Target: zinc finger DksA/TraR C4-type domain-containing protein, from unclassified Nocardioides.

Target sequence: MPSHAPSSARASSSAPEGVAHPSTCQGPHMTTSDASSLNAFTNMHDYLATVEDARRRQLDALPTRTLDPVEAAHRAAVEQIVDEVVTARHRLTVGLYGVCTGCEEPIATERLEFRPWATTCIKCSQR

Starting minibinder sequence: QSLMEQAKDKLRELMKGIAQDALNEFLKRVDEFENSETGSEEEDRALRRAHIRLEREFRKKVKSEKKLREFNKIIEVILRILLGQ

Here is the predicted structure of the unmutated complex.
């Protein structure tokens, strides 16, 4: 299982296969019985669940009150990641994984390889 | 002093004397991203590559799990500031 900042070194091993379509599809010719597509969905589903569990444990271990602004910001960052993972898991189940919630354009494959729980493209992430 | 500057200062202190070329490149990419009015895929890629290099160089020199957790904490704060603006 990767560490809490794992995806930078893990390029593509459990990520969707880099298609322009949401994660459960390899392209317009794919069917639900395709073992390769089903394995990729299952791997991403399981991976996101483990990320959520790990990040929730991290959040539980972080102080809820601190005078150090960087410590407080770190807790907020972990909270945001949990929220993103929850959203990404839901979008995976409804066939919208990899589609930006802000602009509805595909999220760049490289972004999803490094941040599999991303729900927005880089432009929408900056707002 | 802004939160970003506080985080950068903590990173400089943690990495004092360690992998300064990688640190300078990472901080340069953070500054460029911070001053961009819209993110681009090229800017995101450059920042991501600099982050990977920085972590790799840090791990070569620093074996302490406590210091690695501090490194990760600071990086996550910097990245949240950049992505949540």

All structures and binding effects described here are computed, and none is measured.

## Variant 1: positions 45 and 55

If the binder carries tyrosine in place of Arg45 and glycine in place of Glu55, the target is predicted to find it a looser partner. Arg45, in helix 3, forms a salt bridge with target Glu110, whereas the uncharged tyrosine makes no lasting contact. Position 55 has no stable partner before or after, although glycine may destabilize the helix. Either swap could be responsible, and neither is kept.

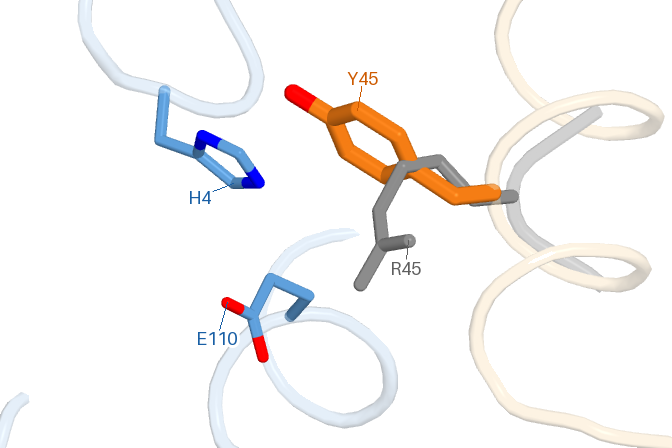
Tyrosine in place of binder Arg45 near target His4 and Glu110, with the old side chain gray, the new one orange and target residues blue. Dashes in these pictures mark polar contacts in a single prediction; the text goes by what most predictions agree on, which may be fewer bonds.

## Variant 2: positions 44 and 48

With serine in place of Asp44 and glycine in place of Arg48, the binder appears in the model to bind less tightly. Serine preserves the contact with target Ile122. Glycine gives up both the salt bridge to target Glu110 and the packing against target Phe114, making it the likelier cause. The starting sequence remains the working design.

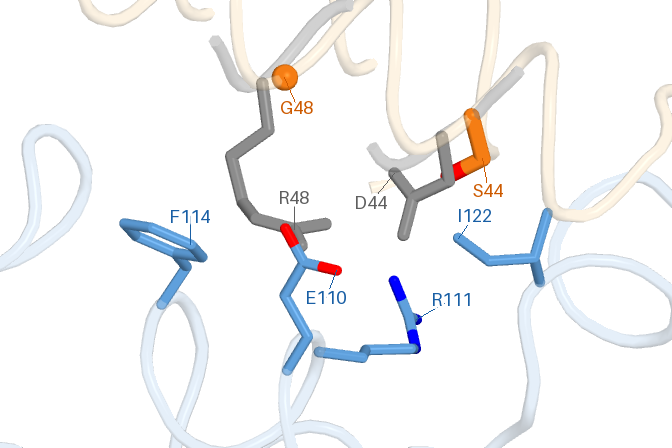
Serine and glycine in place of binder Asp44 and Arg48, with target Glu110, Arg111, Phe114 and Ile122.

## Variant 3: positions 41 and 48

Asparagine in place of Glu41, together with isoleucine in place of Arg48, is computed to be favorable for binding. Position 41 only grazes target Ala108 and Ile122 in either form. Isoleucine loses the Glu110 salt bridge but, unlike glycine, keeps a nonpolar surface against target Phe114, which suggests that packing matters more than charge here. Binder Asp44 also gains a salt bridge with target Arg111. Both swaps enter the working design, their separate contributions unknown.

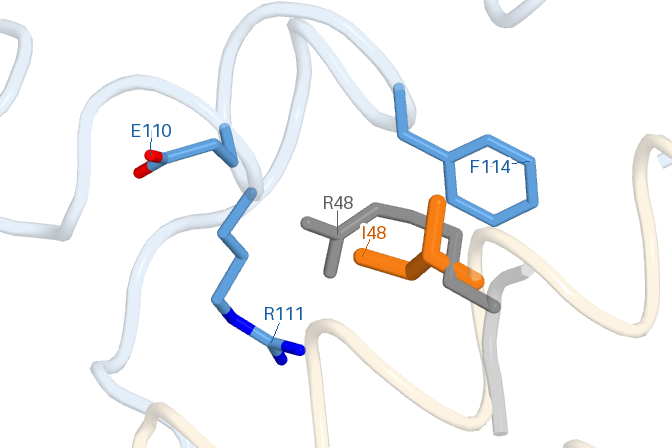
Isoleucine in place of binder Arg48, with target Glu110, Arg111 and Phe114.

## Variant 4: position 55

The binder with methionine in place of Glu55 is predicted to underperform the working design by a wide margin. The glutamate has no stable partner, while methionine rests against target Pro16, so the contacts do not explain the loss. Glu55 stays.

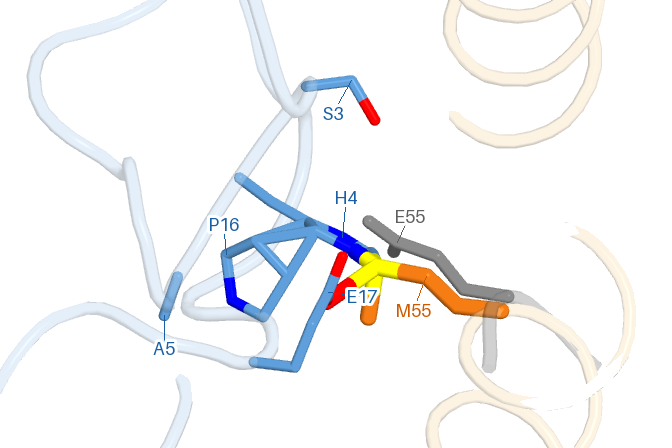
Methionine in place of binder Glu55, with target Ser3, His4, Ala5, Pro16 and Glu17.

## Variant 5: position 3

The variant with lysine in place of Leu3 is expected to bind far less tightly than the working design. Leu3, in helix 1, lies against a nonpolar patch formed by target Pro69, Val70 and Ala73. With lysine, the binder can no longer be placed reliably on the target. A charged group is probably a poor match for this patch, and the swap is dropped.

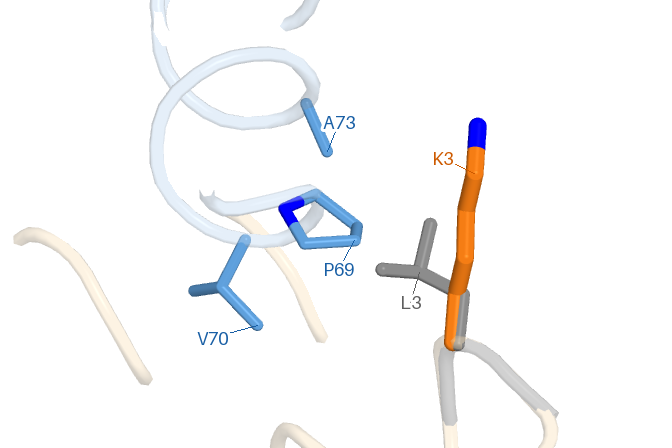
Lysine in place of binder Leu3, overlaid on the earlier design's pose beside target Pro69, Val70 and Ala73.

## Variant 6: positions 3 and 37

Tyrosine in place of both Leu3 and Glu37 probably impairs predicted binding severely. The pose again becomes uncertain. Binder Glu37 sits in a loop with no lasting target contact, so suspicion falls on position 3, where a bulky ring with a polar tip may fit the patch less well than leucine. Neither swap is kept.

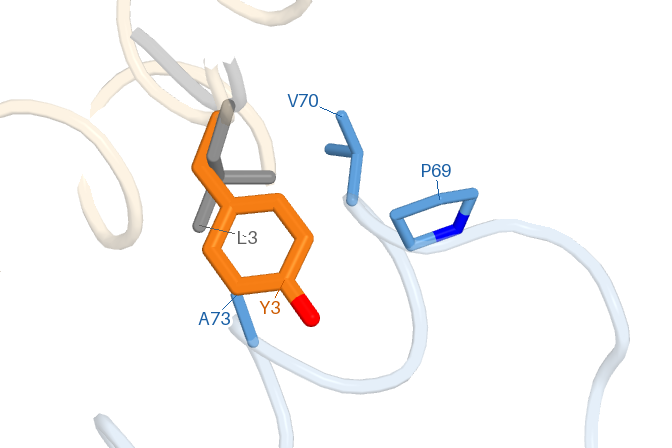
Tyrosine in place of binder Leu3, overlaid on the earlier design's pose beside target Pro69, Val70 and Ala73.

## Variant 7: position 82

If the binder carries isoleucine in place of Leu82, the target is predicted to find it a tighter partner. Both residues, late in helix 4, merely brush target Gln126, and the contacts offer no reason for the gain. Ile82 joins the working design.

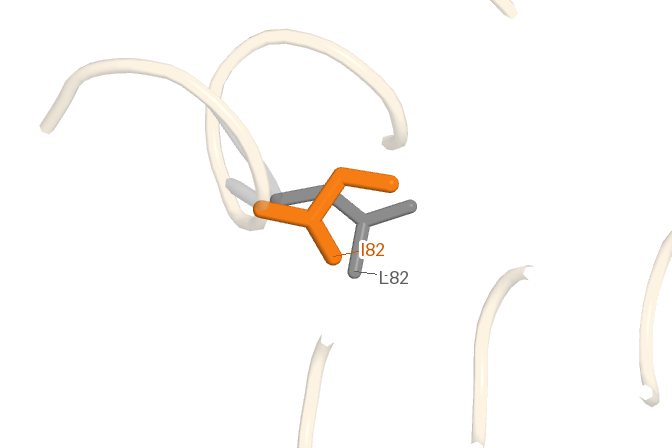
Isoleucine in place of binder Leu82, with no target residue near enough to be drawn.

## Variant 8: positions 10 and 38

With serine in place of Lys10 and leucine in place of Thr38, the binder appears to bind far less tightly in the model. Lys10 forms a salt bridge with target Asp68 and lies against target Val70, while Thr38, in a loop, rests on target Lys123. The variant has no dependable pose. Serine lacks the reach and charge to pair with Asp68 as lysine does, but the loop swap may also contribute. Both are discarded.

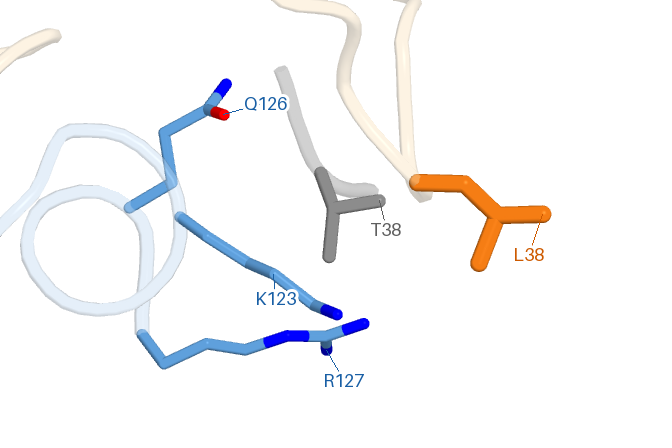
Leucine in place of binder Thr38, overlaid on the earlier design's pose beside target Lys123, Gln126 and Arg127.

## Variant 9: position 76

Serine in place of Glu76 is computed to be strongly unfavorable for binding. From helix 4, Glu76 forms a salt bridge with target Arg55 and a hydrogen bond with target His74. With serine, the binder's placement becomes unreliable, which suggests that the long, acidic side chain anchors this helix. Glu76 stays.

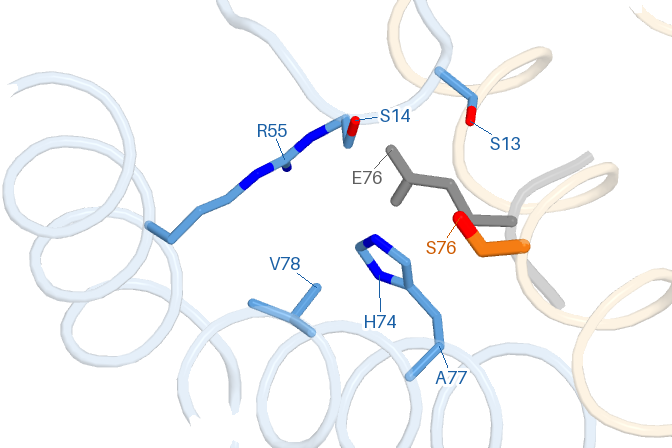
Serine in place of binder Glu76, with target Ser13, Ser14, Arg55, His74, Ala77 and Val78.

## Variant 10: positions 3 and 6

The binder with glutamine in place of Leu3 and methionine in place of Gln6 is predicted to fall far short of the working design. Gln6 only skims target Pro69 and Val70, whereas Leu3 sits firmly against them. No trustworthy pose emerges. As with lysine and tyrosine, a polar group at position 3 plausibly disrupts nonpolar packing, although methionine may share the blame. Neither swap is kept.

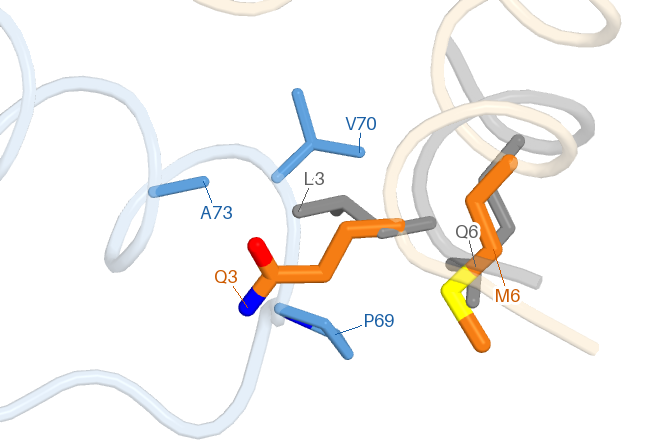
Glutamine and methionine in place of binder Leu3 and Gln6, with target Pro69, Val70 and Ala73.

## Variant 11: position 55

The variant with glutamine in place of Glu55 is expected to bind far less tightly than the working design. Glu55 now lightly touches target Ser12 and Ser13, contacts too slight to explain why the variant's pose becomes uncertain. Glycine, methionine and the similarly sized glutamine all remove a negative charge, so that charge may matter even without a clear partner. The swap is dropped.

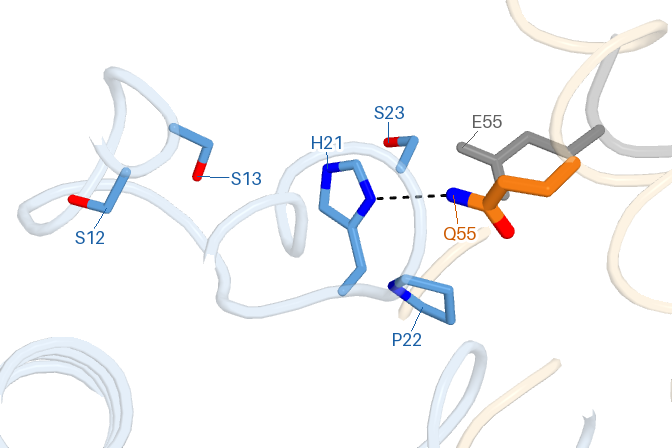
Glutamine in place of binder Glu55, with target Ser12, Ser13, His21, Pro22 and Ser23.

## Variant 12: positions 10 and 80

Arginine in place of Lys10, with tyrosine in place of Arg80, probably improves predicted binding. Arg10 preserves the salt bridge to target Asp68 and the contact with target Val70. Tyr80 still covers target Ala76 and Ala77, trades a hydrogen bond to target Gln80 for packing against it, and adds a backbone hydrogen bond to target Arg127. Binder Ser36 and Ile82 gain backbone hydrogen bonds to target Gln126 and Arg127, respectively. A flat ring may suit the alanine surface, but neither swap is tested alone. Both enter the working design.

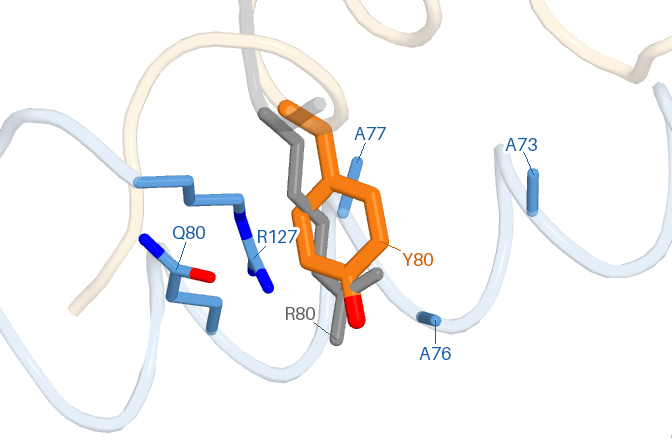
Tyrosine in place of binder Arg80, with target Ala73, Ala76, Ala77, Gln80 and Arg127.

## Variant 13: position 39

If the binder carries leucine in place of Gly39, the target is predicted to find it an essentially unchanged partner. This loop position keeps its backbone hydrogen bond to target Gln126 and adds packing against Gln126 and Ile122, while binder Glu37 gains a backbone hydrogen bond to Gln126. However, binder Phe33 loses its packing against Gln126, and Ile82 loses its bond to target Arg127. The changes may cancel, and Gly39 stays.

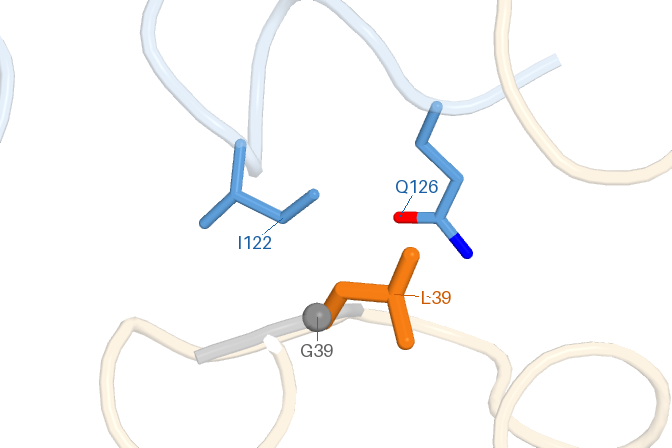
Leucine in place of binder Gly39, with target Ile122 and Gln126.

## Variant 14: positions 33 and 39

With tyrosine in place of Phe33 and asparagine in place of Gly39, the binder appears in the model to bind less tightly. Tyr33, in helix 2, still lies against target Ile122 and Gln126, which Asn39 only brushes. Both positions lose backbone hydrogen bonds to Gln126, as does binder Ser36, and binder Tyr80 and Ile82 lose theirs to target Arg127. The loss of this network probably accounts for the decline, whichever swap triggers it. Neither is kept.

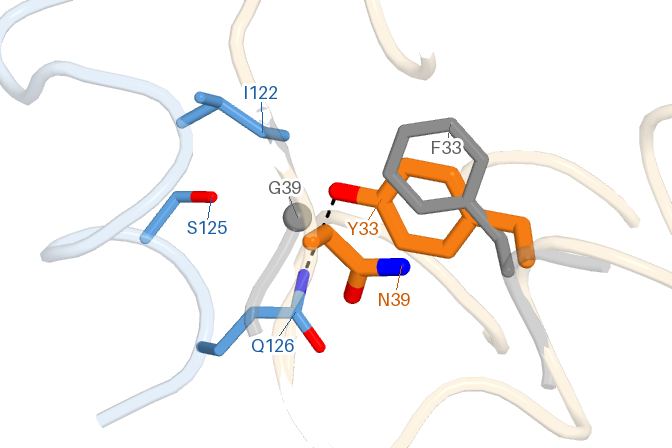
Tyrosine and asparagine in place of binder Phe33 and Gly39, with target Ile122, Ser125 and Gln126.

## Variant 15: positions 10 and 73

Tyrosine in place of Arg10, together with asparagine in place of Lys73, is computed to be strongly unfavorable. Tyr10 loses hold of target Asp68 and Val70. Asn73, in helix 4, stays against target His74 and hydrogen-bonds to it, but gives up the packing and salt bridge with target Glu71. Binder Ser36 and Gly39 also lose their bonds to target Gln126. Removing positive charges opposite acidic residues likely outweighs the relief of a repulsion between binder Glu70 and target Glu71. Both swaps are discarded.

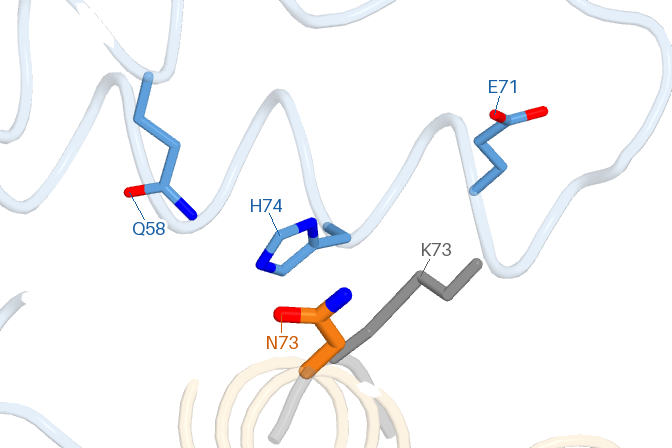
Asparagine in place of binder Lys73, with target Gln58, Glu71 and His74.

## Variant 16: positions 40 and 73

The binder with methionine in place of Ser40 and arginine in place of Lys73 is predicted to underperform the working design badly. Met40 loses a faint contact with target Ile122. Arg73 still touches target His74 but, despite its charge, no longer engages target Glu71. Binder Ser36, Asp44 and Tyr80 also lose their bonds to target Gln126, Arg111 and Arg127, respectively. Lysine's shape may matter as well as its charge, although the methionine could contribute. Neither swap is kept.

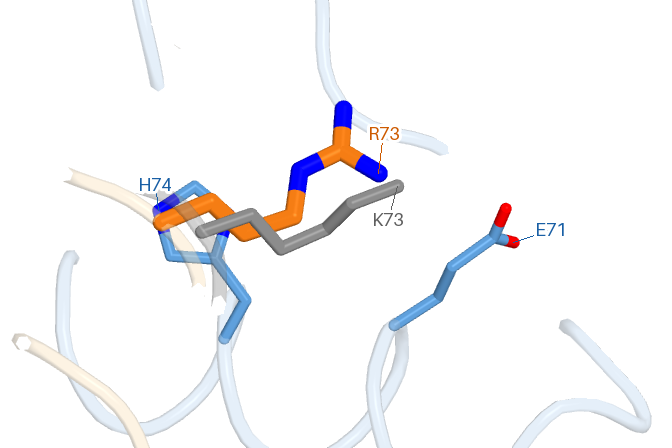
Arginine in place of binder Lys73, with target Glu71 and His74.

## Variant 17: positions 33 and 81

The variant with tryptophan in place of Phe33 and glutamate in place of Ile81 is expected to bind far less tightly than the working design. Trp33 keeps target Ile122 but loses both packing and hydrogen bonding with target Gln126. Position 81 only grazes target Arg127 either way. Binder Tyr80 shifts from target Ala76 toward target Ile81 and Arg115, hydrogen-bonding to the latter, and both Tyr80 and Ile82 lose their bonds to Arg127. The larger ring may unsettle this region, or the new charge may do so. Both swaps are dropped.

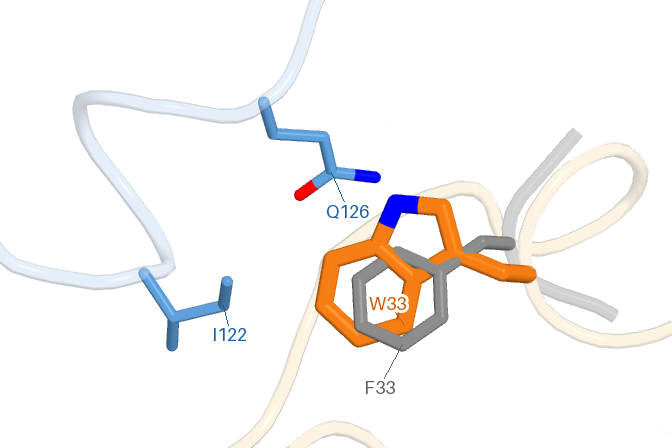
Tryptophan in place of binder Phe33, with target Ile122 and Gln126.

## The resulting design

The best design is variant 12, which carries Arg10, Asn41, Ile48, Tyr80 and Ile82. It is predicted to bind far better than the starting sequence, and its interface is modelled with confidence.

Final sequence: QSLMEQAKDRLRELMKGIAQDALNEFLKRVDEFENSETGSNEEDRALIRAHIRLEREFRKKVKSEKKLREFNKIIEVILYIILGQ

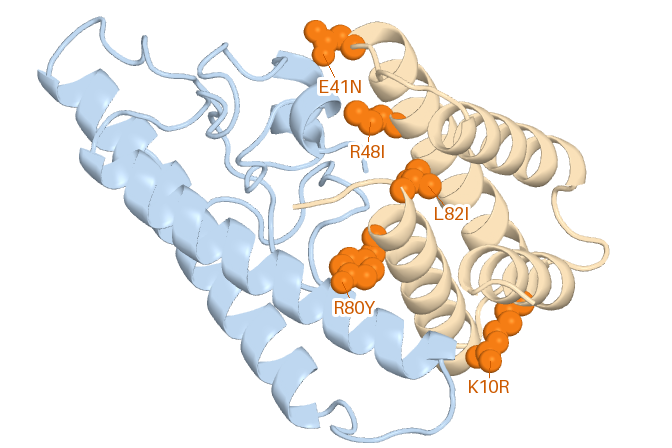
The final complex, with the target pale blue, the binder pale orange and side chains that differ from the start as orange spheres.

## What the target wants

The predictions favor nonpolar binder side chains on the target's nonpolar surfaces: Leu3 on Pro69, Val70 and Ala73, Ile48 and Ile52 on Phe114, and Val77 on Ala73 and His74. Aromatic rings suit binder position 33, with phenylalanine against target Ile122 and Gln126, and position 80, with tyrosine over target Ala76 and Ala77.

They also favor complementary charges. Binder Glu76 pairs with target Arg55, and Asp44 with Arg111. Target Asp68 takes lysine or arginine at binder position 10, Glu71 takes lysine at 73, and Glu110 takes arginines at 45 and 49. Glutamate at binder position 55 and isoleucine at 82 are preferred for reasons the contacts leave unclear.

The predictions disfavor polar or charged groups at binder position 3, shortening Glu76 to serine, and replacing Glu55. Evidence from paired swaps also argues against glycine at 48, larger rings at 33, and disturbing the backbone hydrogen bonds to target Gln126 and Arg127.